# Fitting a helical minibinder to Mini-ribonuclease 3

The starting design was a 66-residue minibinder that laid two helices against its target, Mini-ribonuclease 3 from Tissierellia. None of these binders was made or tested; structures and binding effects alike were computed.

Target sequence: MITDEVYQMDVLNLAFLGDAVYELLVREMISTKNTRVNELHKEAIHFVSANSQCADLDVIWEDLDEREQTIVKRARNKRLHAPKHTKPQVYTLATGFEALFGALYLSGEKERIAGLFEKIKENKYGNNR

Starting design: SEEEKEALKEFYARMAAFALSLIIRTADLLENDPDITPEQRIEAEKYYDRMVAKFDMLIEMIEELN

In silico complex, binder last:
């Protein structure tokens, strides 16, 4: 798809795709650990949870350009019904986080994705030097 | 174009296969992990439901491109 069409797509459709994109990034990050597969799977589930995604959005927010931030703001404005055990604000922000990665993926922005994910990884491990 | 539709269908099919593998692994985790905490179980159950919904939607998206 061409980039302008991607950024006009429904936010929920973008988030649906972005969920898969971000899942692969997280699993790529943890797959090199020498531990049991069930421990890796629990860790992956935790890192892709709505709470984790909401926190990671805060980490990268100032690095996003106007078009990228608009994707997230559109998700926030959709008044989504959160699942049981998830606060509505956390759910809408996590949905926007996923929609961002969905849009970047469909636009072919692989380097942008990698750069944003590097900032998330750096924050998780506390190494800014 | 037909080339763009075929590429997109192939992409969705790969995503569906990945979602299915995650469904299977999560079911195994819920059934067989002796160390799972109540909080981890809730996270895994939500994840399972999300992956099932994703798989179903991906199949529908492929069919809409046919």

The binder's first helix set R25, T26 and L29 against the target's stretch from V37 to K42. On its second helix, Y47 hydrogen-bonded to target E23 and R27, R50 and K54 paired with acidic target residues, and M57, L58 and M61 covered target F16.

## The first helix and target H41

The first candidate combined L to Q at position 22, R to L at position 25 and A to L at position 53. Binder L22 had grazed target E23, R27 and H41, R25 had rested on V37 and H41, and A53 had no lasting partner. Here was the result: predicted binding stayed about the same. Q22 hydrogen-bonded to target R27, L25 kept H41, and L53 touched nothing steadily. The start remained the working design.

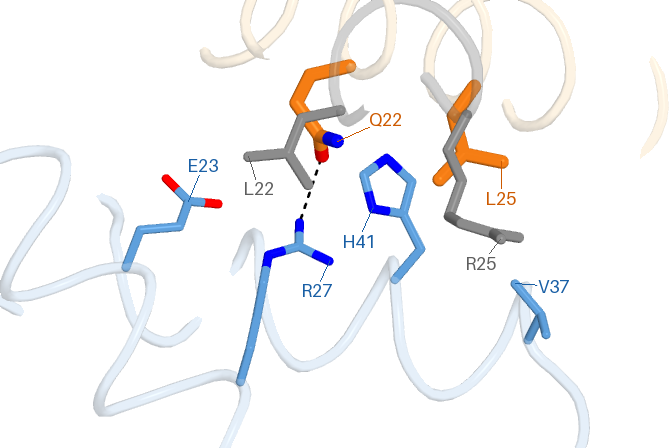
L to Q at position 22 and R to L at position 25 near target E23, R27, V37 and H41, with old side chains gray, new ones orange and target residues blue. Here and below, any dashes link polar atoms that lie close in one sampled model; only those that persist from model to model count as bonds in the text.

Next came T to Q at position 26, where the threonine had hydrogen-bonded to target H41. When this was applied, predicted binding went down sharply. The complex had no reliable placement, so any reason is tentative, but glutamine may have been too long.

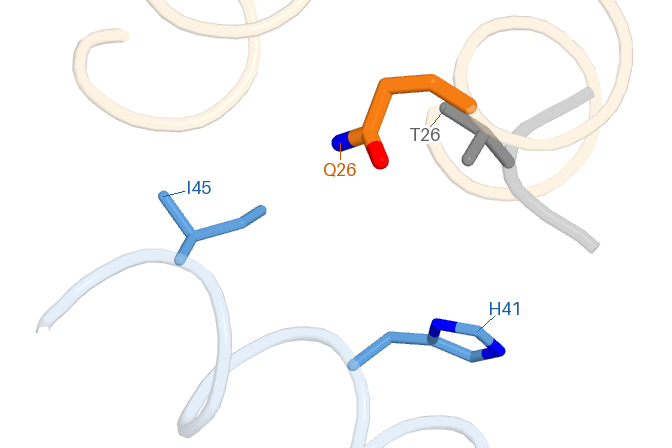
T to Q at position 26, near target H41 and I45.

T to H at position 26 replaced that same H41 partner with a ring. Compared with the working design, it produced far looser predicted binding, again without a dependable pose. Both replacements could form hydrogen bonds, suggesting that threonine's compact shape mattered too.

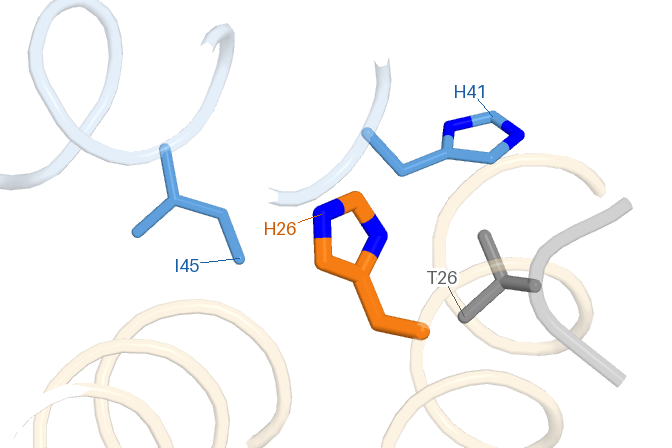
T to H at position 26, near target H41 and I45.

Another candidate paired L to R at position 22, at the edge of target E23, R27 and H41, with T to Q at position 26, opposite H41. In the prediction, this seemed to strongly disfavor complex formation. The pose was uncertain, and since Q26 had done similar harm alone, arginine's effect was unreadable.

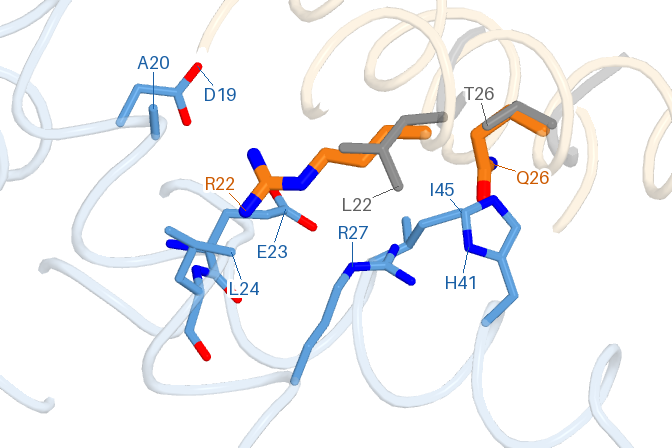
L to R at position 22 and T to Q at position 26, laid onto the earlier design's pose near target E23, R27 and H41.

## The second helix, from target H85 to F16

K to H at position 46 arrived with M to K at position 61. Binder K46 had skimmed the target's K84–T86 loop, and M61 had lain on F16. With these substitutions, predicted affinity rose, and the candidate became the working design. Binder H46 settled against target H85, while K61 hydrogen-bonded to N13. Ring packing, less positive charge near target K84 or the new bond could each have helped.

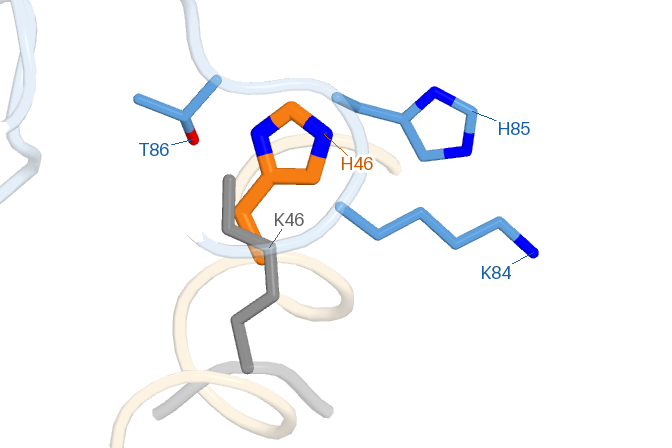
K to H at position 46, beside target K84, H85 and T86.

K to A at position 54 removed a lysine that touched target F16 and formed a salt bridge with D19. The upshot was about the same predicted binding, so the lysine stayed. Alanine only brushed F16, while binder L29 left target N38 and binder H46 left H85. That salt bridge was apparently dispensable.

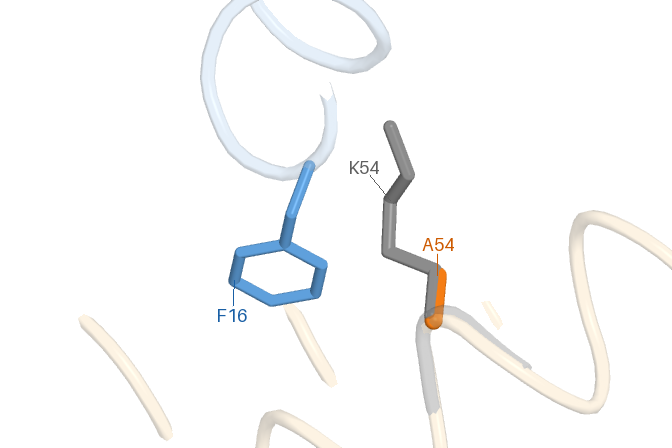
K to A at position 54 near target F16, with the old binder laid onto the new pose.

R to E at position 25 and H to Y at position 46 altered residues resting on target H41 and H85, respectively. When both were applied, predicted binding went down. Those contacts survived, and Y46 added a hydrogen bond to H85's backbone, though binder L29 lost target N38. The contacts did not clearly explain the decline.

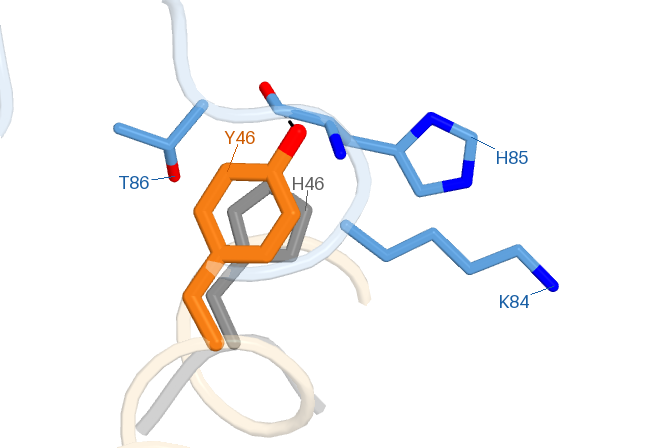
H to Y at position 46, beside target K84, H85 and T86.

Then came R to M at position 25, M to K at position 51 and L to S at position 58. Binder R25 had leaned on target H41, M51 had hardly reached D19, and L58 by now lacked a steady partner. Together they produced tighter predicted binding and were carried forward. M25 kept H41, S58 met F16, and K51 formed salt bridges with D19 and E23. Binder F18 gained target A20, while K54 gave up its D19 bridge. A positive charge between acids was a plausible benefit, although no substitution was isolated.

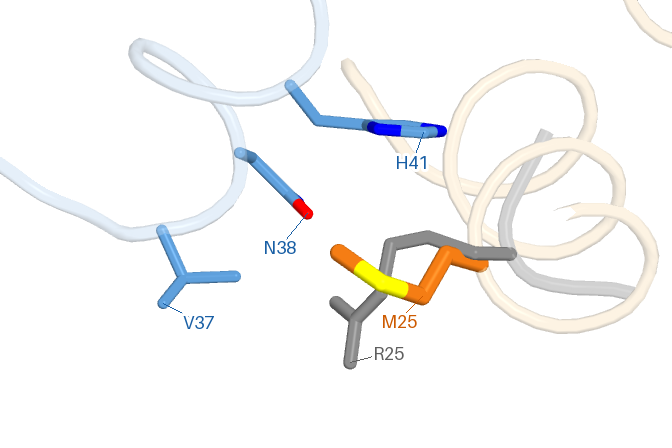
R to M at position 25, near target V37, N38 and H41.

## The central face around target E23 and I45

Y to F at position 12 accompanied E to S at position 43. Binder Y12 had lain against target F16, and E43 had touched and hydrogen-bonded to the target's H46. Relative to the working design, the pair seemed to disfavor the modelled complex. F12 kept F16, but S43 merely grazed I45, probably too short to preserve glutamate's bond.

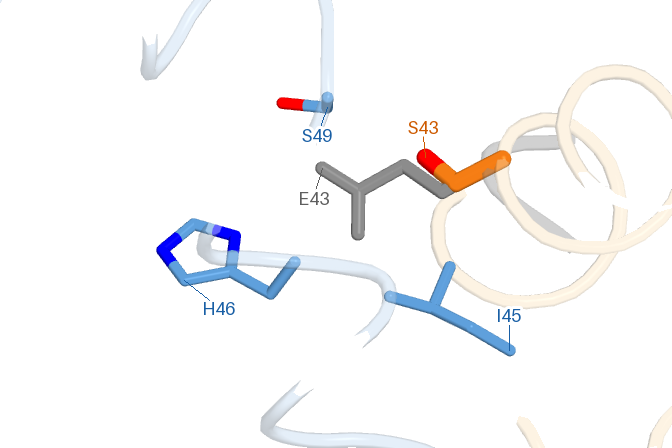
E to S at position 43, near target I45, H46 and S49.

The next candidate carried F to Y at position 18, L to V at position 22 and M to K at position 25. Binder F18 had covered target A20 and E23, L22 had met E23, and M25 had met H41. Predicted affinity fell. Y18 hydrogen-bonded to target E23 and Y12 to N13, but V22 and K25 scarcely reached H41. The added bonds apparently could not repay the lost packing.

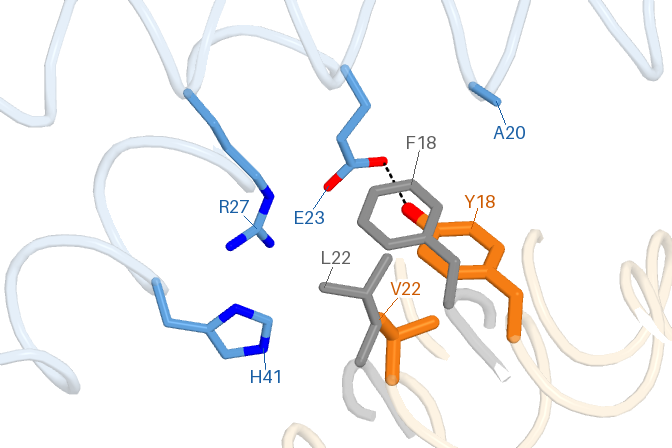
F to Y at position 18 and L to V at position 22, near target A20, E23, R27 and H41.

L to Y at position 22 came with Y to I at position 47. Binder L22 had rested on target E23; Y47 had hydrogen-bonded to E23 and R27 while nestling against H41, I45 and V48. The verdict was far worse predicted binding, with no trustworthy pose. Isoleucine lacked tyrosine's reach and hydroxyl, though crowding at position 22 could also have contributed.

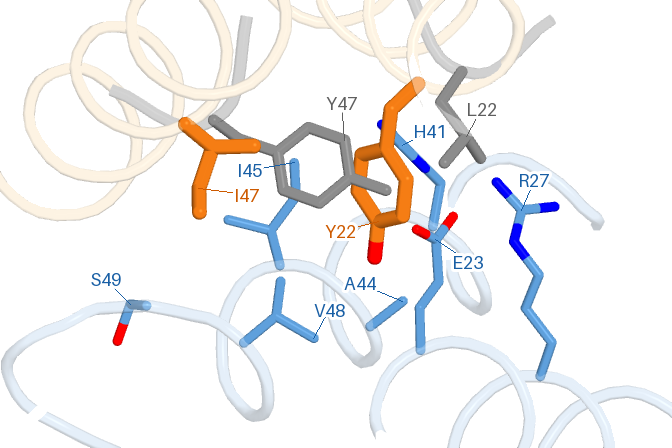
Y to I at position 47 and L to Y at position 22, near target E23, R27, H41, I45 and V48.

## The binder's tip and the polar contacts

S to G at position 1 changed a residue with no steady hold on the target. When it was applied, predicted binding stayed essentially flat. Glycine found no partner either, and serine remained.

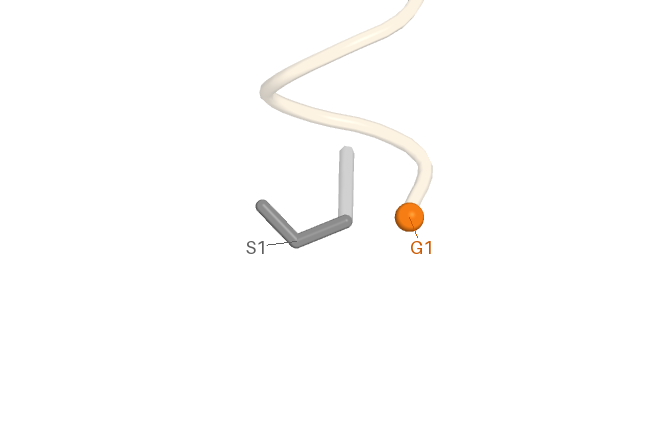
S to G at position 1, with no target residue close enough to be drawn.

D to T at position 35, A to K at position 44 and R to V at position 50 came together. Binder D35 and A44 had brushed target K42 and I45, respectively; R50 had bridged to E98 and hydrogen-bonded to V48's backbone. The combination produced much looser predicted binding. T35 bonded to target K42, K44 met K42 and I45, and binder I42 and H46 gained loop contacts, but V50 held nothing. Losing arginine's anchoring was a likely cause, perhaps compounded by placing lysine beside lysine.

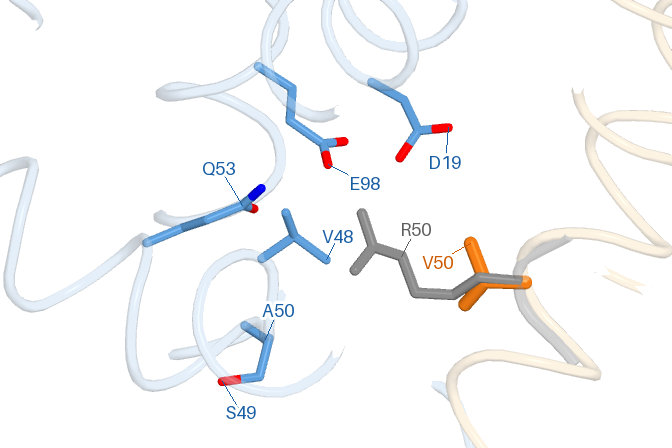
R to V at position 50, near target D19, V48 and E98.

F to D at position 11 and E to I at position 43 replaced a light contact with target L17 and the hydrogen bond to target H46. They seemed to strongly disfavor the predicted complex. D11 had no partner, I43 shifted to target I45, and binder F18 and L29 lost A20 and N38. Like serine, isoleucine lost the H46 bond; aspartate may also have disturbed the binder's hydrophobic packing.

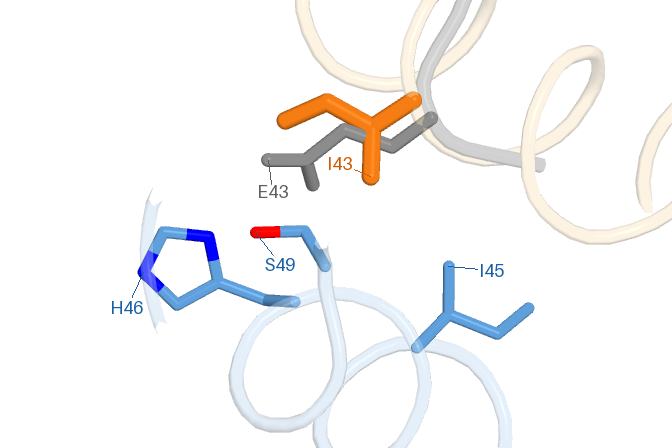
E to I at position 43, near target I45, H46 and S49.

With D to Y at position 28, where aspartate had just skimmed target N38, predicted affinity fell. Tyrosine made no closer contact, and binder L29 lost N38. That loss had been tolerated earlier, so the cause remained unclear.

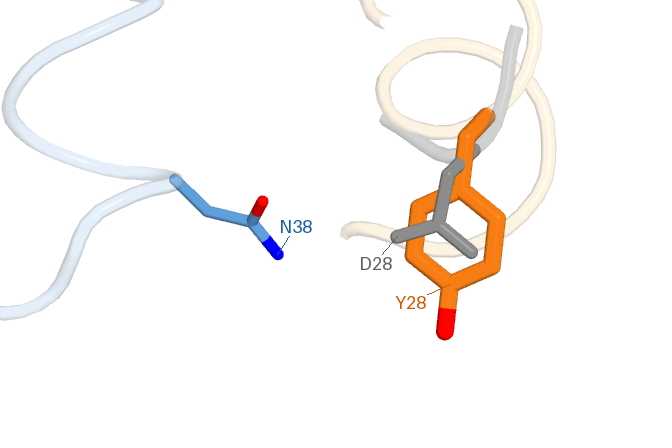
D to Y at position 28, near target N38.

Another candidate combined E to G at position 43, D to N at position 49 and K to E at position 51. Binder E43 had held target H46, D49 had grazed H85, and K51 had paired with D19 and E23. The outcome was far worse predicted binding. G43 lost its bond, N49 had no partner, and E51 faced acids with its own negative charge. Repulsion and the missing bond probably outweighed binder K54's restored D19 bridge and new contacts with the target loop.

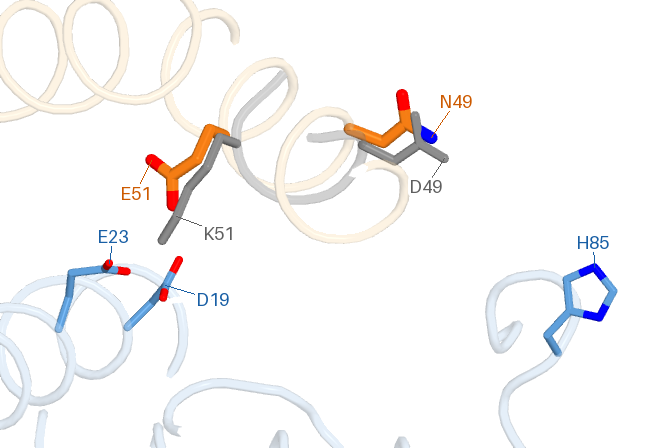
K to E at position 51 and D to N at position 49, near target D19, E23 and H85.

## The F16 patch and the flank at target K42

M to L at position 15 accompanied A to E at position 44. Binder M15 had spanned target F16 and A20, and A44 had lightly touched I45. When both were applied, predicted binding went down steeply. L15 kept only F16, and E44 hydrogen-bonded to H41, while binder E43 lost target H46. Lost reach at position 15 or crowding at 44 could have been responsible.

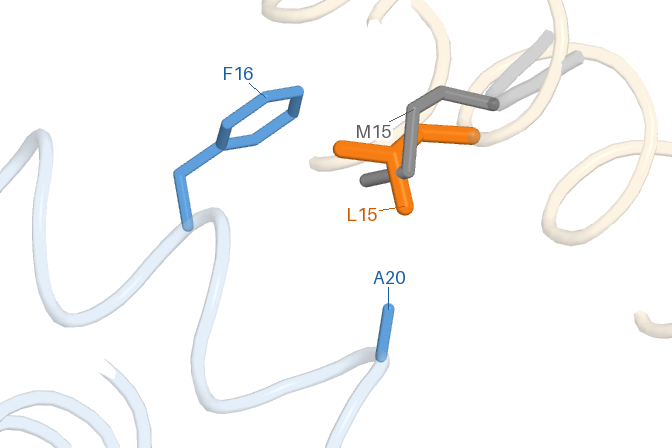
M to L at position 15, near target F16 and A20.

K to A at position 54 then returned, with the lysine now lying against target D19 without a salt bridge. This produced tighter predicted binding and became the working design. A54 only grazed F16 and D19, and binder L29 lost N38, but binder H46 gained hydrogen bonds to target T86 and K84's backbone. The substitution had been neutral before; with K51 now serving D19, trimming a redundant neighboring lysine may have let the helix settle.

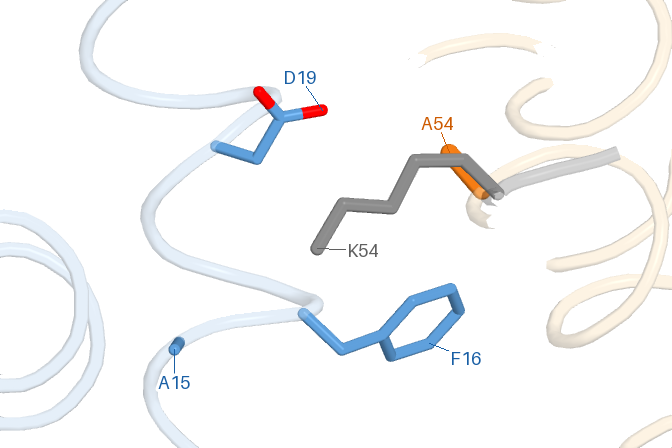
K to A at position 54, near target A15, F16 and D19.

L to R at position 29 replaced a leucine resting on target K42. This seemed to disfavor the predicted complex. R29 still touched K42, but binder D33 lost its packing there and moved away from target E39. Arginine's positive charge probably suited the lysine poorly.

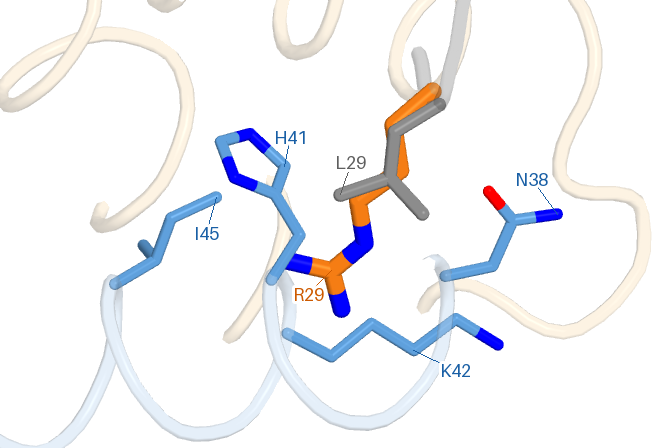
L to R at position 29, near target N38, H41, K42 and I45.

## What this target wants

The best design carried M25, H46, K51, A54, S58 and K61. It had a confidently modelled interface and was predicted to bind far better than the start.

Final design: SEEEKEALKEFYARMAAFALSLIIMTADLLENDPDITPEQRIEAEHYYDRKVAAFDMSIEKIEELN

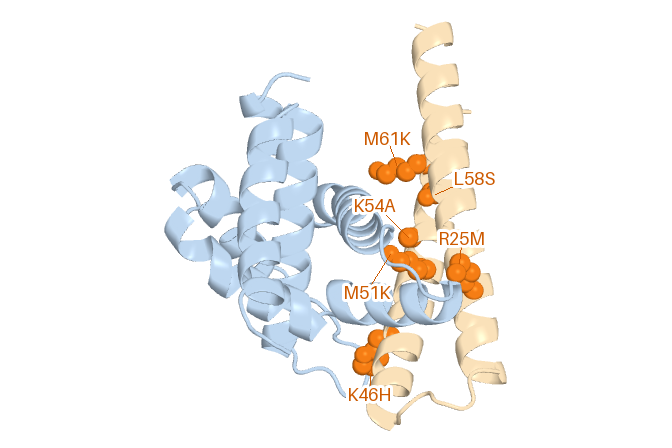
The whole final complex, with the target pale blue, the binder pale orange and side chains that differ from the start as orange spheres.

The predictions favored a compact threonine at binder position 26 for target H41, leucine at 29 against K42, and a small residue at 54 once K51 was present. Those preferences came from single substitutions.

Grouped substitutions pointed, less firmly, to tyrosine at binder position 47 for target E23 and R27, positive charges at 50 and 51 for D19, E23 and E98, glutamate at 43 for target H46, and histidine at 46 for the K84–T86 loop. Nonpolar side chains at 11, 15, 18, 22 and 25 supplied packing, while Y12, M15, M57, S58 and K61 surrounded target F16.

The predictions argued against larger residues at binder position 26, tyrosine at 28 and arginine at 29, and more tentatively against an acid at 51 or large charged residues at 44. They gave little reason to trade established packing for an extra hydrogen bond.